# A nanobody against a YopX protein domain-containing protein

Target, a YopX protein domain-containing protein: MKQIRLGDFIEVTERLDQESFFGQLIDIAPCIWARGDFLRLVDDAGNEVQVNTVNIDMINGTVVGEIIRNAHGFMYCEEKI

Starting nanobody, numbered sequentially along the chain: QVQLVETGGGLVQPGGSLKLSCAASGSSGTFSAMGWYRQAPGKQRELVATMWKNGVTISEDSVKGRFTISRDNAKNTVYLQMNSLKPEDTAVYYCNAWDRSSGTDGYWGQGTQVTVSS

Predicted starting complex, target first:
């Protein structure tokens, strides 16, 4: 598992459109209405964005198998194919 | 080649103030974000504050109201005004500058020690 901390810059690729963006992780919180957690990021234009972890395909070019929120941010691992 | 140089660290008593500075050289433009991180002995590095070039600032909850980040974009310099310092603020403070060309790590300074002790 790899740890991403608050303040780290990551590249996120979303499942539906395979669009990628860079963002600085500033918060992660559980979604109270659905599965997953919300990542709050600031993108490379300086705008705040939210991404639900269920919609994330890749982090830093790695296809994600599991994302686990923790006290420092989140951990993730590669999906086995 | 980008180089970041931090200055302004030192030893202060609780309740004191310090101002950190970080000047970047070797860049042809303004960084998208500049900020400060800190690492205390035995702990992981944590974000202190970031200022994006559009003026958006992010800071850790424990420093809000006490620390103020500012930038001089013409000088490629970021500052951290630290007031009401507490022993738990003791750490090495690192400057970071980030833009899309730097990848996910950005550029890092070598750090400056801040020690808050009676």
């Amino acid at each position: 598992m790899k740890q991403i901390r608050l303040g780290d810059f990551i590249e996120v690729t979303e499942r539906l459109d395979q669009e990628s963006f860079f963002g600085q992780l500033i918060d992660i919180a559980p979604c109270i209405w659905a599965r997953g957690d919300f990542l709050r990021l600031v993108d490379d234009a300086g705008n705040e964005v939210q991404v639900n972890t269920v919609n994330i395909d890749m982090i830093n070019g790695t296809v994600v198998g599991e994302i686990i929120r923790n006290a420092h941010g989140f951990m993730y691992c590669e999906e086995k194919i | 080649q980008v180089q970041l140089v931090e200055t302004g660290g030192g030893l202060v008593q609780p309740g004191g103030s310090l101002k950190l500075s970080c000047a970047a050289s070797g860049s042809s433009g303004t960084f998208s974000a500049m900020g400060w991180y800190r690492q205390a002995p035995g702990k992981q590095r944590e974000l202190v504050a970031t200022m994006w070039k559009n003026g958006v600032t992010i800071s850790e909850d424990s420093v809000k109201g006490r620390f103020t980040i500012s930038r001089d974009n013409a000088k490629n310099t970021v500052y951290l005004q630290m007031n009401s310092l507490k022993p738990e603020d003791t750490a090495v403070y690192y400057c970071n500058a980030w833009d899309r060309s730097s990848g996910t790590d950005g550029y890092w300074g070598q750090g400056t020690q801040v020690t808050v002790s009676s």

All structures and binding effects described here were computed, not measured in the laboratory.

## Val56Lys

Val56Lys, in CDR2, made the modelled interaction stronger. The valine had only grazed target Gly46, whereas lysine lay against target Val42 and Glu48 and formed a salt bridge with the latter. Its length and positive charge probably both suited this acidic strand position. The variant became the reference.

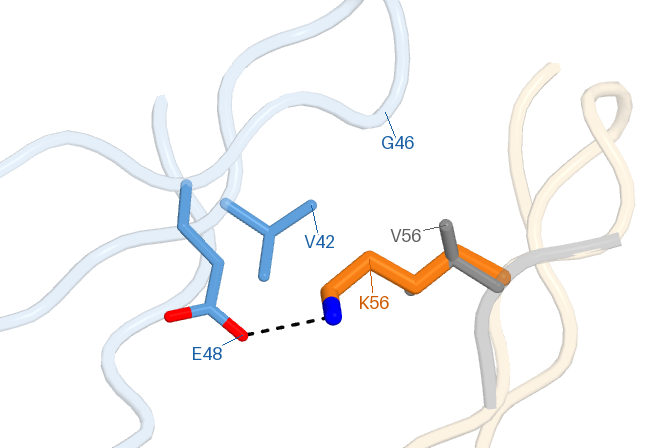
Val56Lys beside target Val42, Gly46 and Glu48, with the old side chain gray, the new one orange and target residues blue. These views use one predicted model apiece and draw its polar contacts as dashes; a bond that most other predictions lack is treated as absent in the text.

## Thr50Leu

Thr50Leu, also in CDR2, scored far below the reference and could not be placed reliably on the target. Threonine had rested against target Gln24 and hydrogen-bonded to it. Leucine is larger and has no hydroxyl, so it may have crowded the glutamine while removing a polar partner.

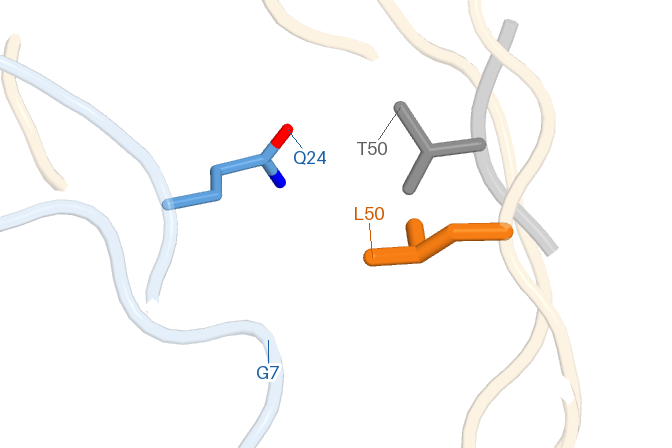
Thr50Leu with target Gly7 and Gln24.

## Asn54His

With Asn54His in CDR2, the modelled interaction weakened. Asparagine had hydrogen-bonded to the backbone of target Ala45 and Gly46. Histidine merely brushed Ala45, and binder Trp52 lost its contact with Gly46. The small amide seemed better shaped for this exposed backbone than a ring.

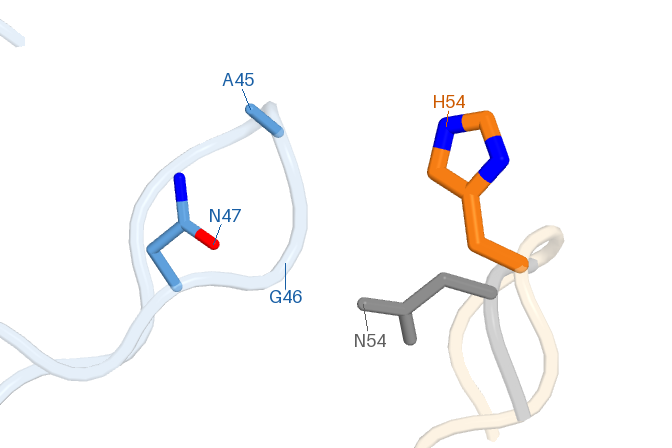
Asn54His near target Ala45, Gly46 and Asn47.

## Trp98Leu

Trp98Leu, in CDR3, was computed to be highly unfavorable. Tryptophan had spanned target Phe9, Phe22 and Asp44, but the leucine variant gave no dependable binding geometry. A short, branched side chain presumably could not replace a broad ring against the two phenylalanines.

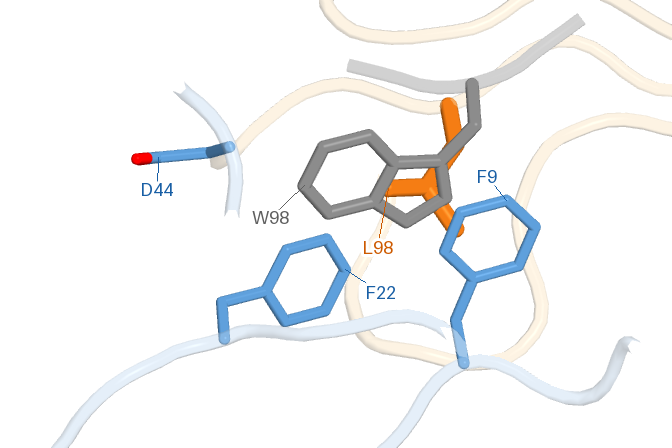
Trp98Leu with target Phe9, Phe22 and Asp44.

## Trp52Phe

The CDR2 change Trp52Phe scored above the reference and was carried forward. Phenylalanine kept the contacts with target Phe9, Val42 and Gly46, but gave up those with Asp43, Asp44 and Gln24, including the Gln24 hydrogen bond. Binder Lys56 now reached Gly46 too. A smaller hydrophobic ring may have fitted more comfortably, although the contacts alone did not explain the gain.

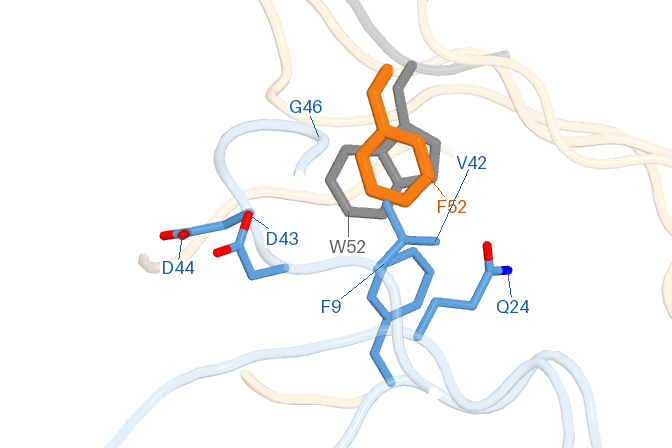
Trp52Phe among target Phe9, Gln24, Val42, Asp43, Asp44 and Gly46.

## Trp98Leu, Arg100Thr and Thr104Met

Together, Trp98Leu, Arg100Thr and Thr104Met scored far below the reference, leaving the binding mode uncertain. All three original CDR3 residues had touched target Phe22. Arg100 had also formed a salt bridge with target Asp44, and Thr104 had met target Phe9 and Ile10. Since Trp98Leu was already damaging alone, this variant said little about the other two changes.

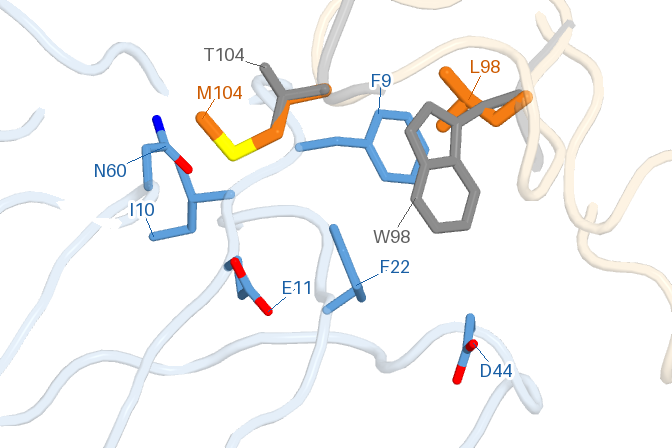
Thr104Met and Trp98Leu, laid onto the earlier design's pose, with target Phe9, Ile10, Glu11, Phe22, Asp44 and Asn60.

## Gly103Gln

Gly103Gln left the modelled interaction essentially unchanged and was not adopted here. The CDR3 glycine had no persistent contact, and glutamine only skimmed target Phe22, suggesting a peripheral position with room to spare.

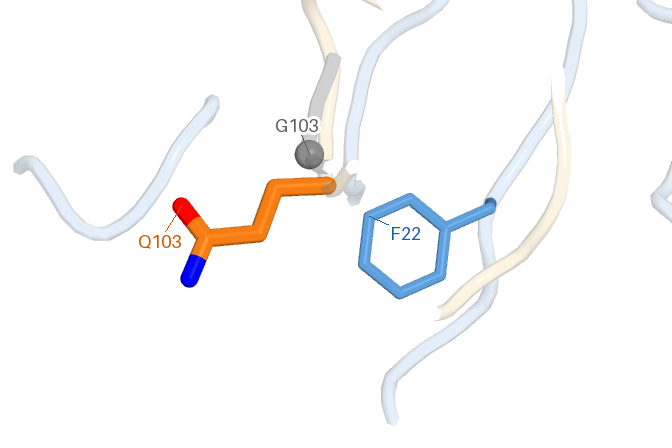
Gly103Gln beside target Phe22.

## Phe52Met, Asn54Gln and Trp98Tyr

Combining Phe52Met, Asn54Gln and Trp98Tyr was computed to be very unfavorable, and no trustworthy complex emerged. The variant altered both binder rings that met target Phe9 and lengthened the amide that bonded to the backbone of target Ala45. Any of these could have contributed.

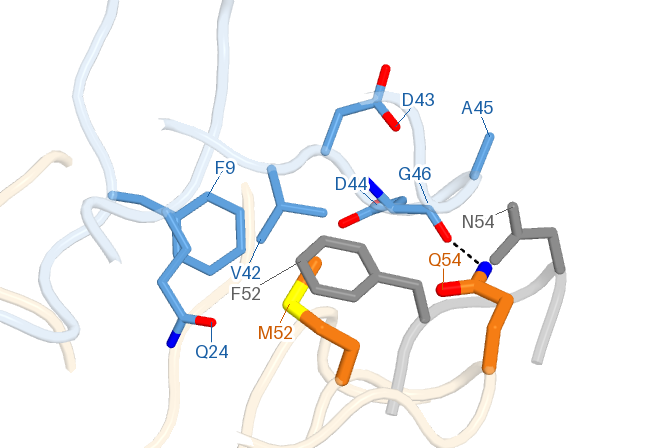
Phe52Met and Asn54Gln with target Phe9, Gln24, Val42, Asp43, Asp44, Ala45 and Gly46.

## Thr104Val

Thr104Val scored about level with the reference, so threonine stayed. Valine preserved this CDR3 position's contacts with target Phe9, Ile10 and Phe22 and added one with Asn60. The two side chains are nearly the same shape, which apparently mattered more than the hydroxyl.

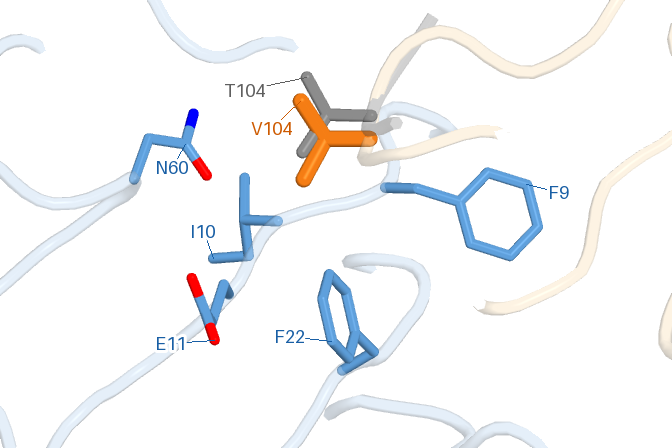
Thr104Val among target Phe9, Ile10, Glu11, Phe22 and Asn60.

## Trp98Phe

Trp98Phe weakened the modelled interaction. Phenylalanine still lay against target Phe9 and Phe22 but no longer reached Asp44. Aromatic character seemed to preserve the binding mode where leucine had not, while full coverage apparently needed the larger indole.

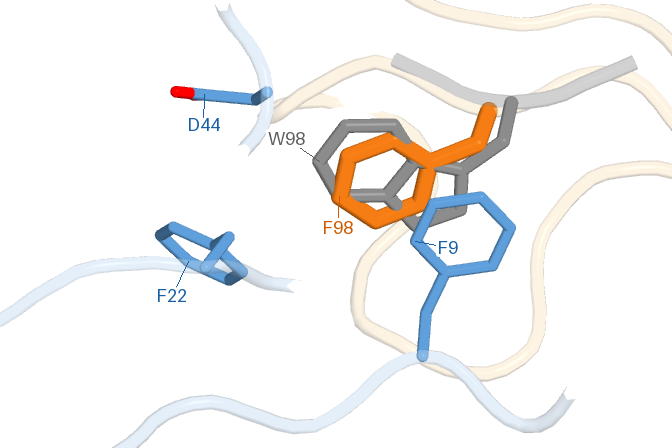
Trp98Phe with target Phe9, Phe22 and Asp44.

## Gly29Phe, Ile58Val and Gly103Gln

The modelled interaction grew stronger with Gly29Phe, Ile58Val and Gly103Gln, and all three entered the reference. Position 29, in CDR1, made no lasting contact before or after. In CDR2, Val58 kept target Ile26 but lost Val42, while binder Gln103 again just grazed target Phe22. These contacts offered no clear explanation. Gly103Gln had been neutral alone, and the other two changes were not separated.

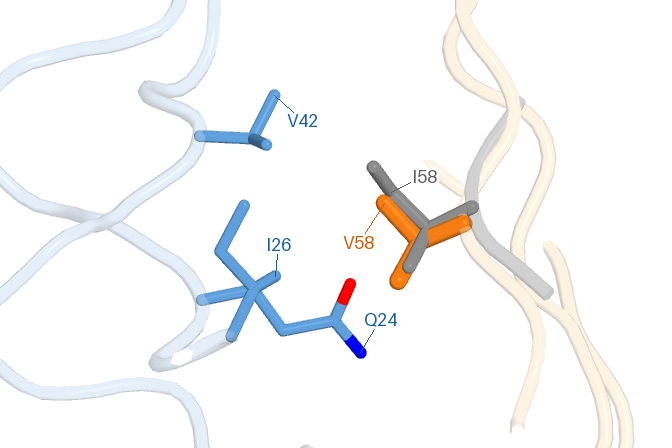
Ile58Val near target Gln24, Ile26 and Val42.

## Phe52Met

On its own, Phe52Met scored far below the new reference, with no well-defined placement on the target. In that reference the ring sat against target Phe9, Gln24, Val42 and Gly46. Methionine is also hydrophobic, so the loss suggested that a flat, rigid shape mattered as well.

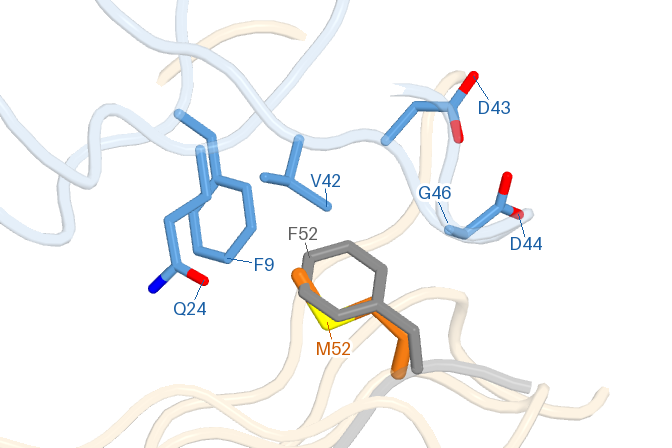
Phe52Met with target Phe9, Gln24, Val42, Asp43, Asp44 and Gly46.

## Ser32Gln

Ser32Gln, in CDR1, made the modelled interaction much weaker. Serine had sat against target Asp44, which the longer glutamine hardly reached. There may have been room for only a small residue, but this modest shift in contact did not account for so large a drop.

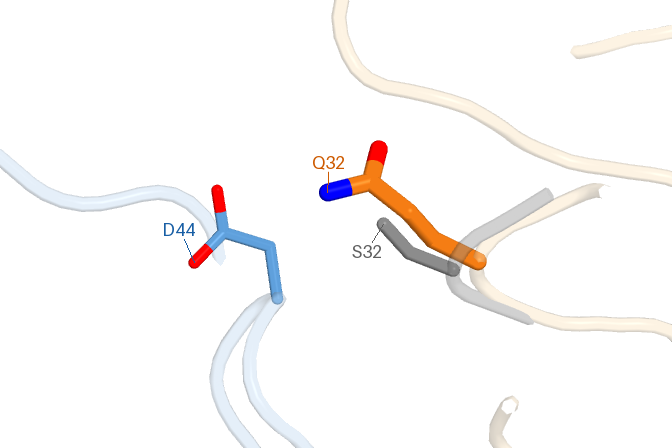
Ser32Gln beside target Asp44.

## Phe52His

Phe52His was computed to be unfavorable. Histidine hydrogen-bonded to target Gln24 and retained Val42 and Gly46, but lost Phe9. Binder Ser32 also left target Asp44 and binder Lys56 left Gly46, although binder Gln103 settled against target Phe22. As with tryptophan, a bond to Gln24 brought no net advantage over phenylalanine, whose nonpolar contact with Phe9 was probably worth more.

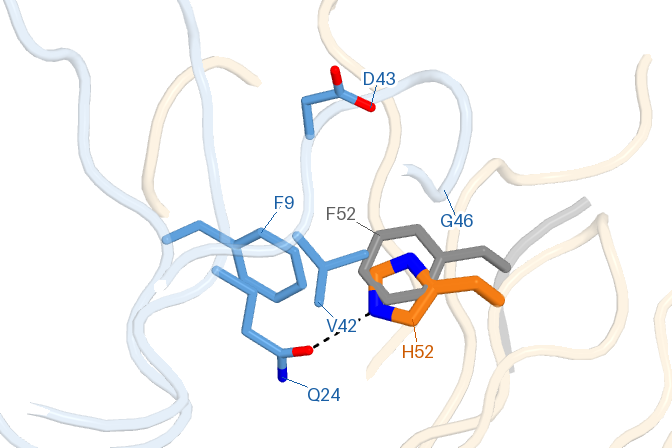
Phe52His with target Phe9, Gln24, Val42, Asp43 and Gly46.

## Ala33Asn, Phe52Tyr and Val58Leu

The variant carrying Ala33Asn, Phe52Tyr and Val58Leu fell far below the reference in score, and its position on the target was unresolved. Binder Ala33, in CDR1, and Phe52 had both touched target Phe9, while binder Val58 had met target Ile26. Added bulk or polarity at these hydrophobic contacts was a plausible cause, but no single change could be blamed.

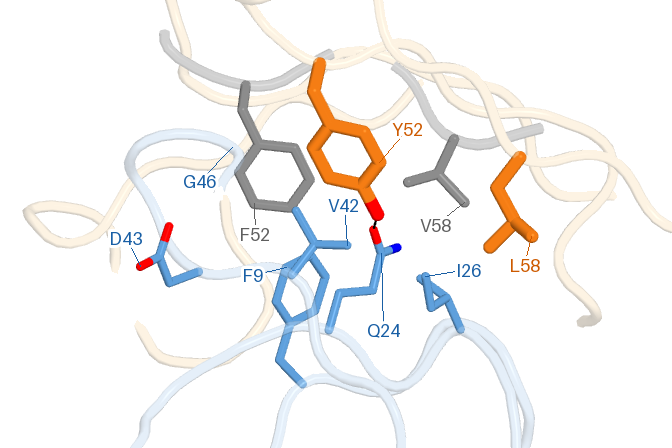
Phe52Tyr and Val58Leu with target Phe9, Gln24, Ile26, Val42, Asp43 and Gly46.

## Val58Asn

Val58Asn sharply weakened the modelled interaction. Asparagine still touched target Ile26, but binder Phe52 and Thr104 both lost target Phe9. In the framework, Gln44 lost target Arg5, while Arg45 gained a salt bridge with target Asp8. A polar amide against isoleucine may have shifted the whole binder, at a cost the salt bridge did not repay.

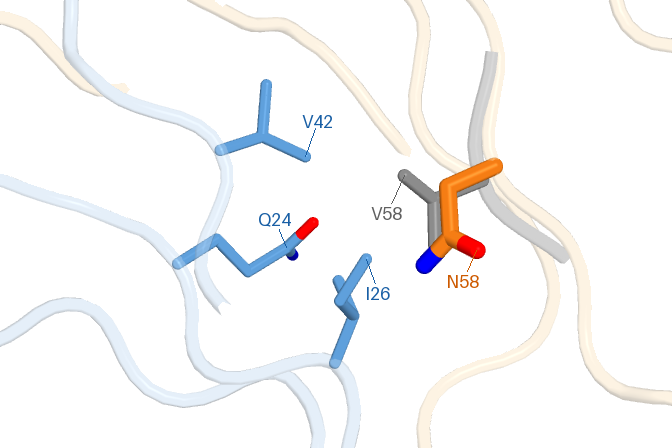
Val58Asn near target Gln24, Ile26 and Val42.

## Trp98His

Trp98His scored below the reference. Of tryptophan's partners on the target, histidine kept Phe9 but not Phe22 or Asp44, and binder Arg100 also came away from Phe22. Once more, a smaller ring seemed to hold the binding mode while covering too little surface.

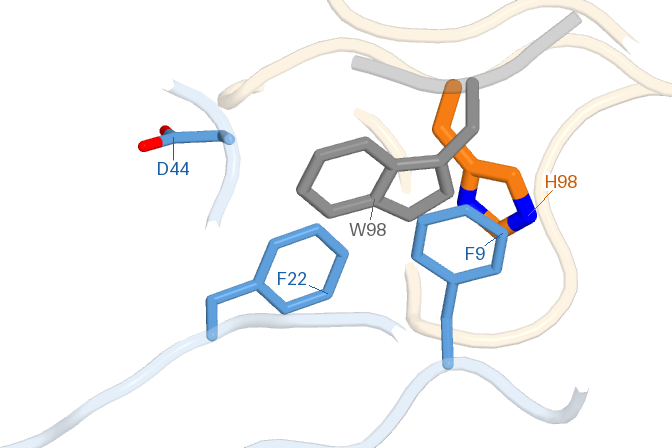
Trp98His with target Phe9, Phe22 and Asp44.

## Thr50Ile, Asn54Leu and Arg100Asn

Thr50Ile, Asn54Leu and Arg100Asn were together computed to be strongly unfavorable, yielding no credible arrangement of the complex. They removed the hydroxyl that bonded to target Gln24, the amide that bonded to the backbone of target Ala45, and the charge paired with target Asp44. Their separate costs remained unknown.

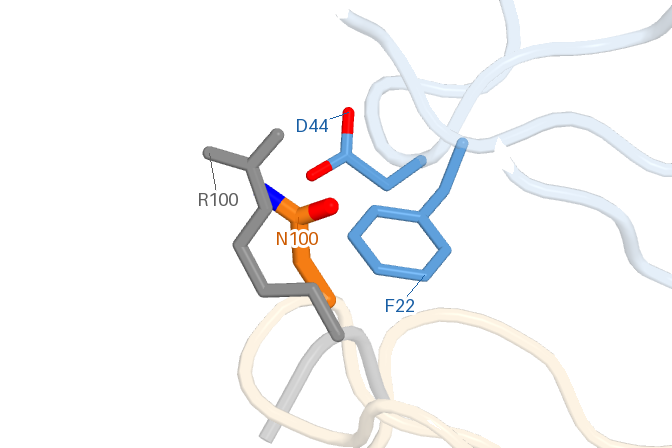
Arg100Asn, laid onto the earlier design's pose, with target Phe22 and Asp44.

## Lys56Ser

With Lys56Ser, the modelled interaction became far weaker. Serine hydrogen-bonded to the backbone of target Gly46 but gave up Val42 and the Glu48 salt bridge. Binder Phe52 also lost target Phe9, and binder Thr104 lost target Ile10. Like the original valine, serine apparently lacked the reach and charge this site favored.

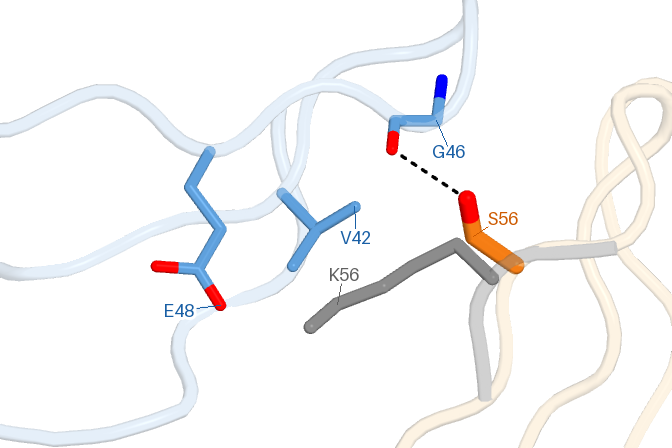
Lys56Ser beside target Val42, Gly46 and Glu48.

## The final design and what the target favors

The best design carried Gly29Phe, Trp52Phe, Val56Lys, Ile58Val and Gly103Gln. It scored far above the starting nanobody, and its interface was predicted with confidence.

Final sequence: QVQLVETGGGLVQPGGSLKLSCAASGSSFTFSAMGWYRQAPGKQRELVATMFKNGKTVSEDSVKGRFTISRDNAKNTVYLQMNSLKPEDTAVYYCNAWDRSSQTDGYWGQGTQVTVSS

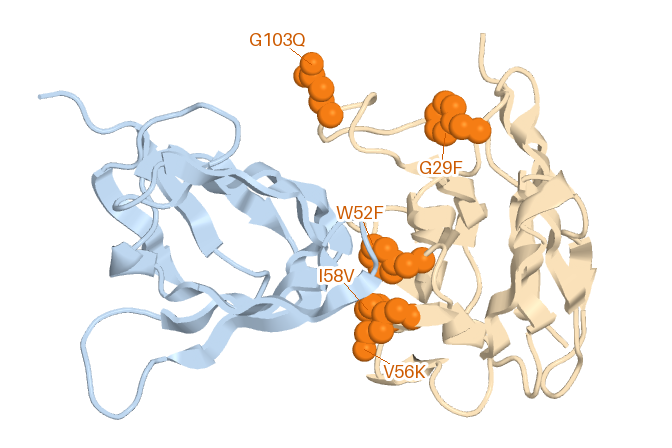
The whole final complex, with the target pale blue, the binder pale orange and side chains that differ from the start shown as orange spheres.

The predictions favored aromatic cover for target Phe9 and Phe22, with the ring matched to its site: phenylalanine at binder position 52 and tryptophan at 98. Around these sat small binder residues, namely Ala33 and either threonine or valine at 104. Position 58 favored a branched hydrophobic side chain against target Ile26.

At the polar margins, the models favored a long, positive side chain at binder 56 for target Glu48, threonine at 50 for target Gln24, asparagine at 54 for the target backbone at Ala45, and serine at 32 beside target Asp44. Binder Arg100 also paired with Asp44, though it was never changed alone. Framework Tyr37, bonded to target Gly7 and Gln24, went untested.

The changes to avoid, by these predictions, were non-aromatic residues at binder 52 or 98, smaller rings at 98, polar residues at 52 or 58, extra bulk at 32, 50 or 54, and a short, neutral residue at 56. New hydrogen bonds or salt bridges did not compensate in variants where binder position 52 lost contact with target Phe9.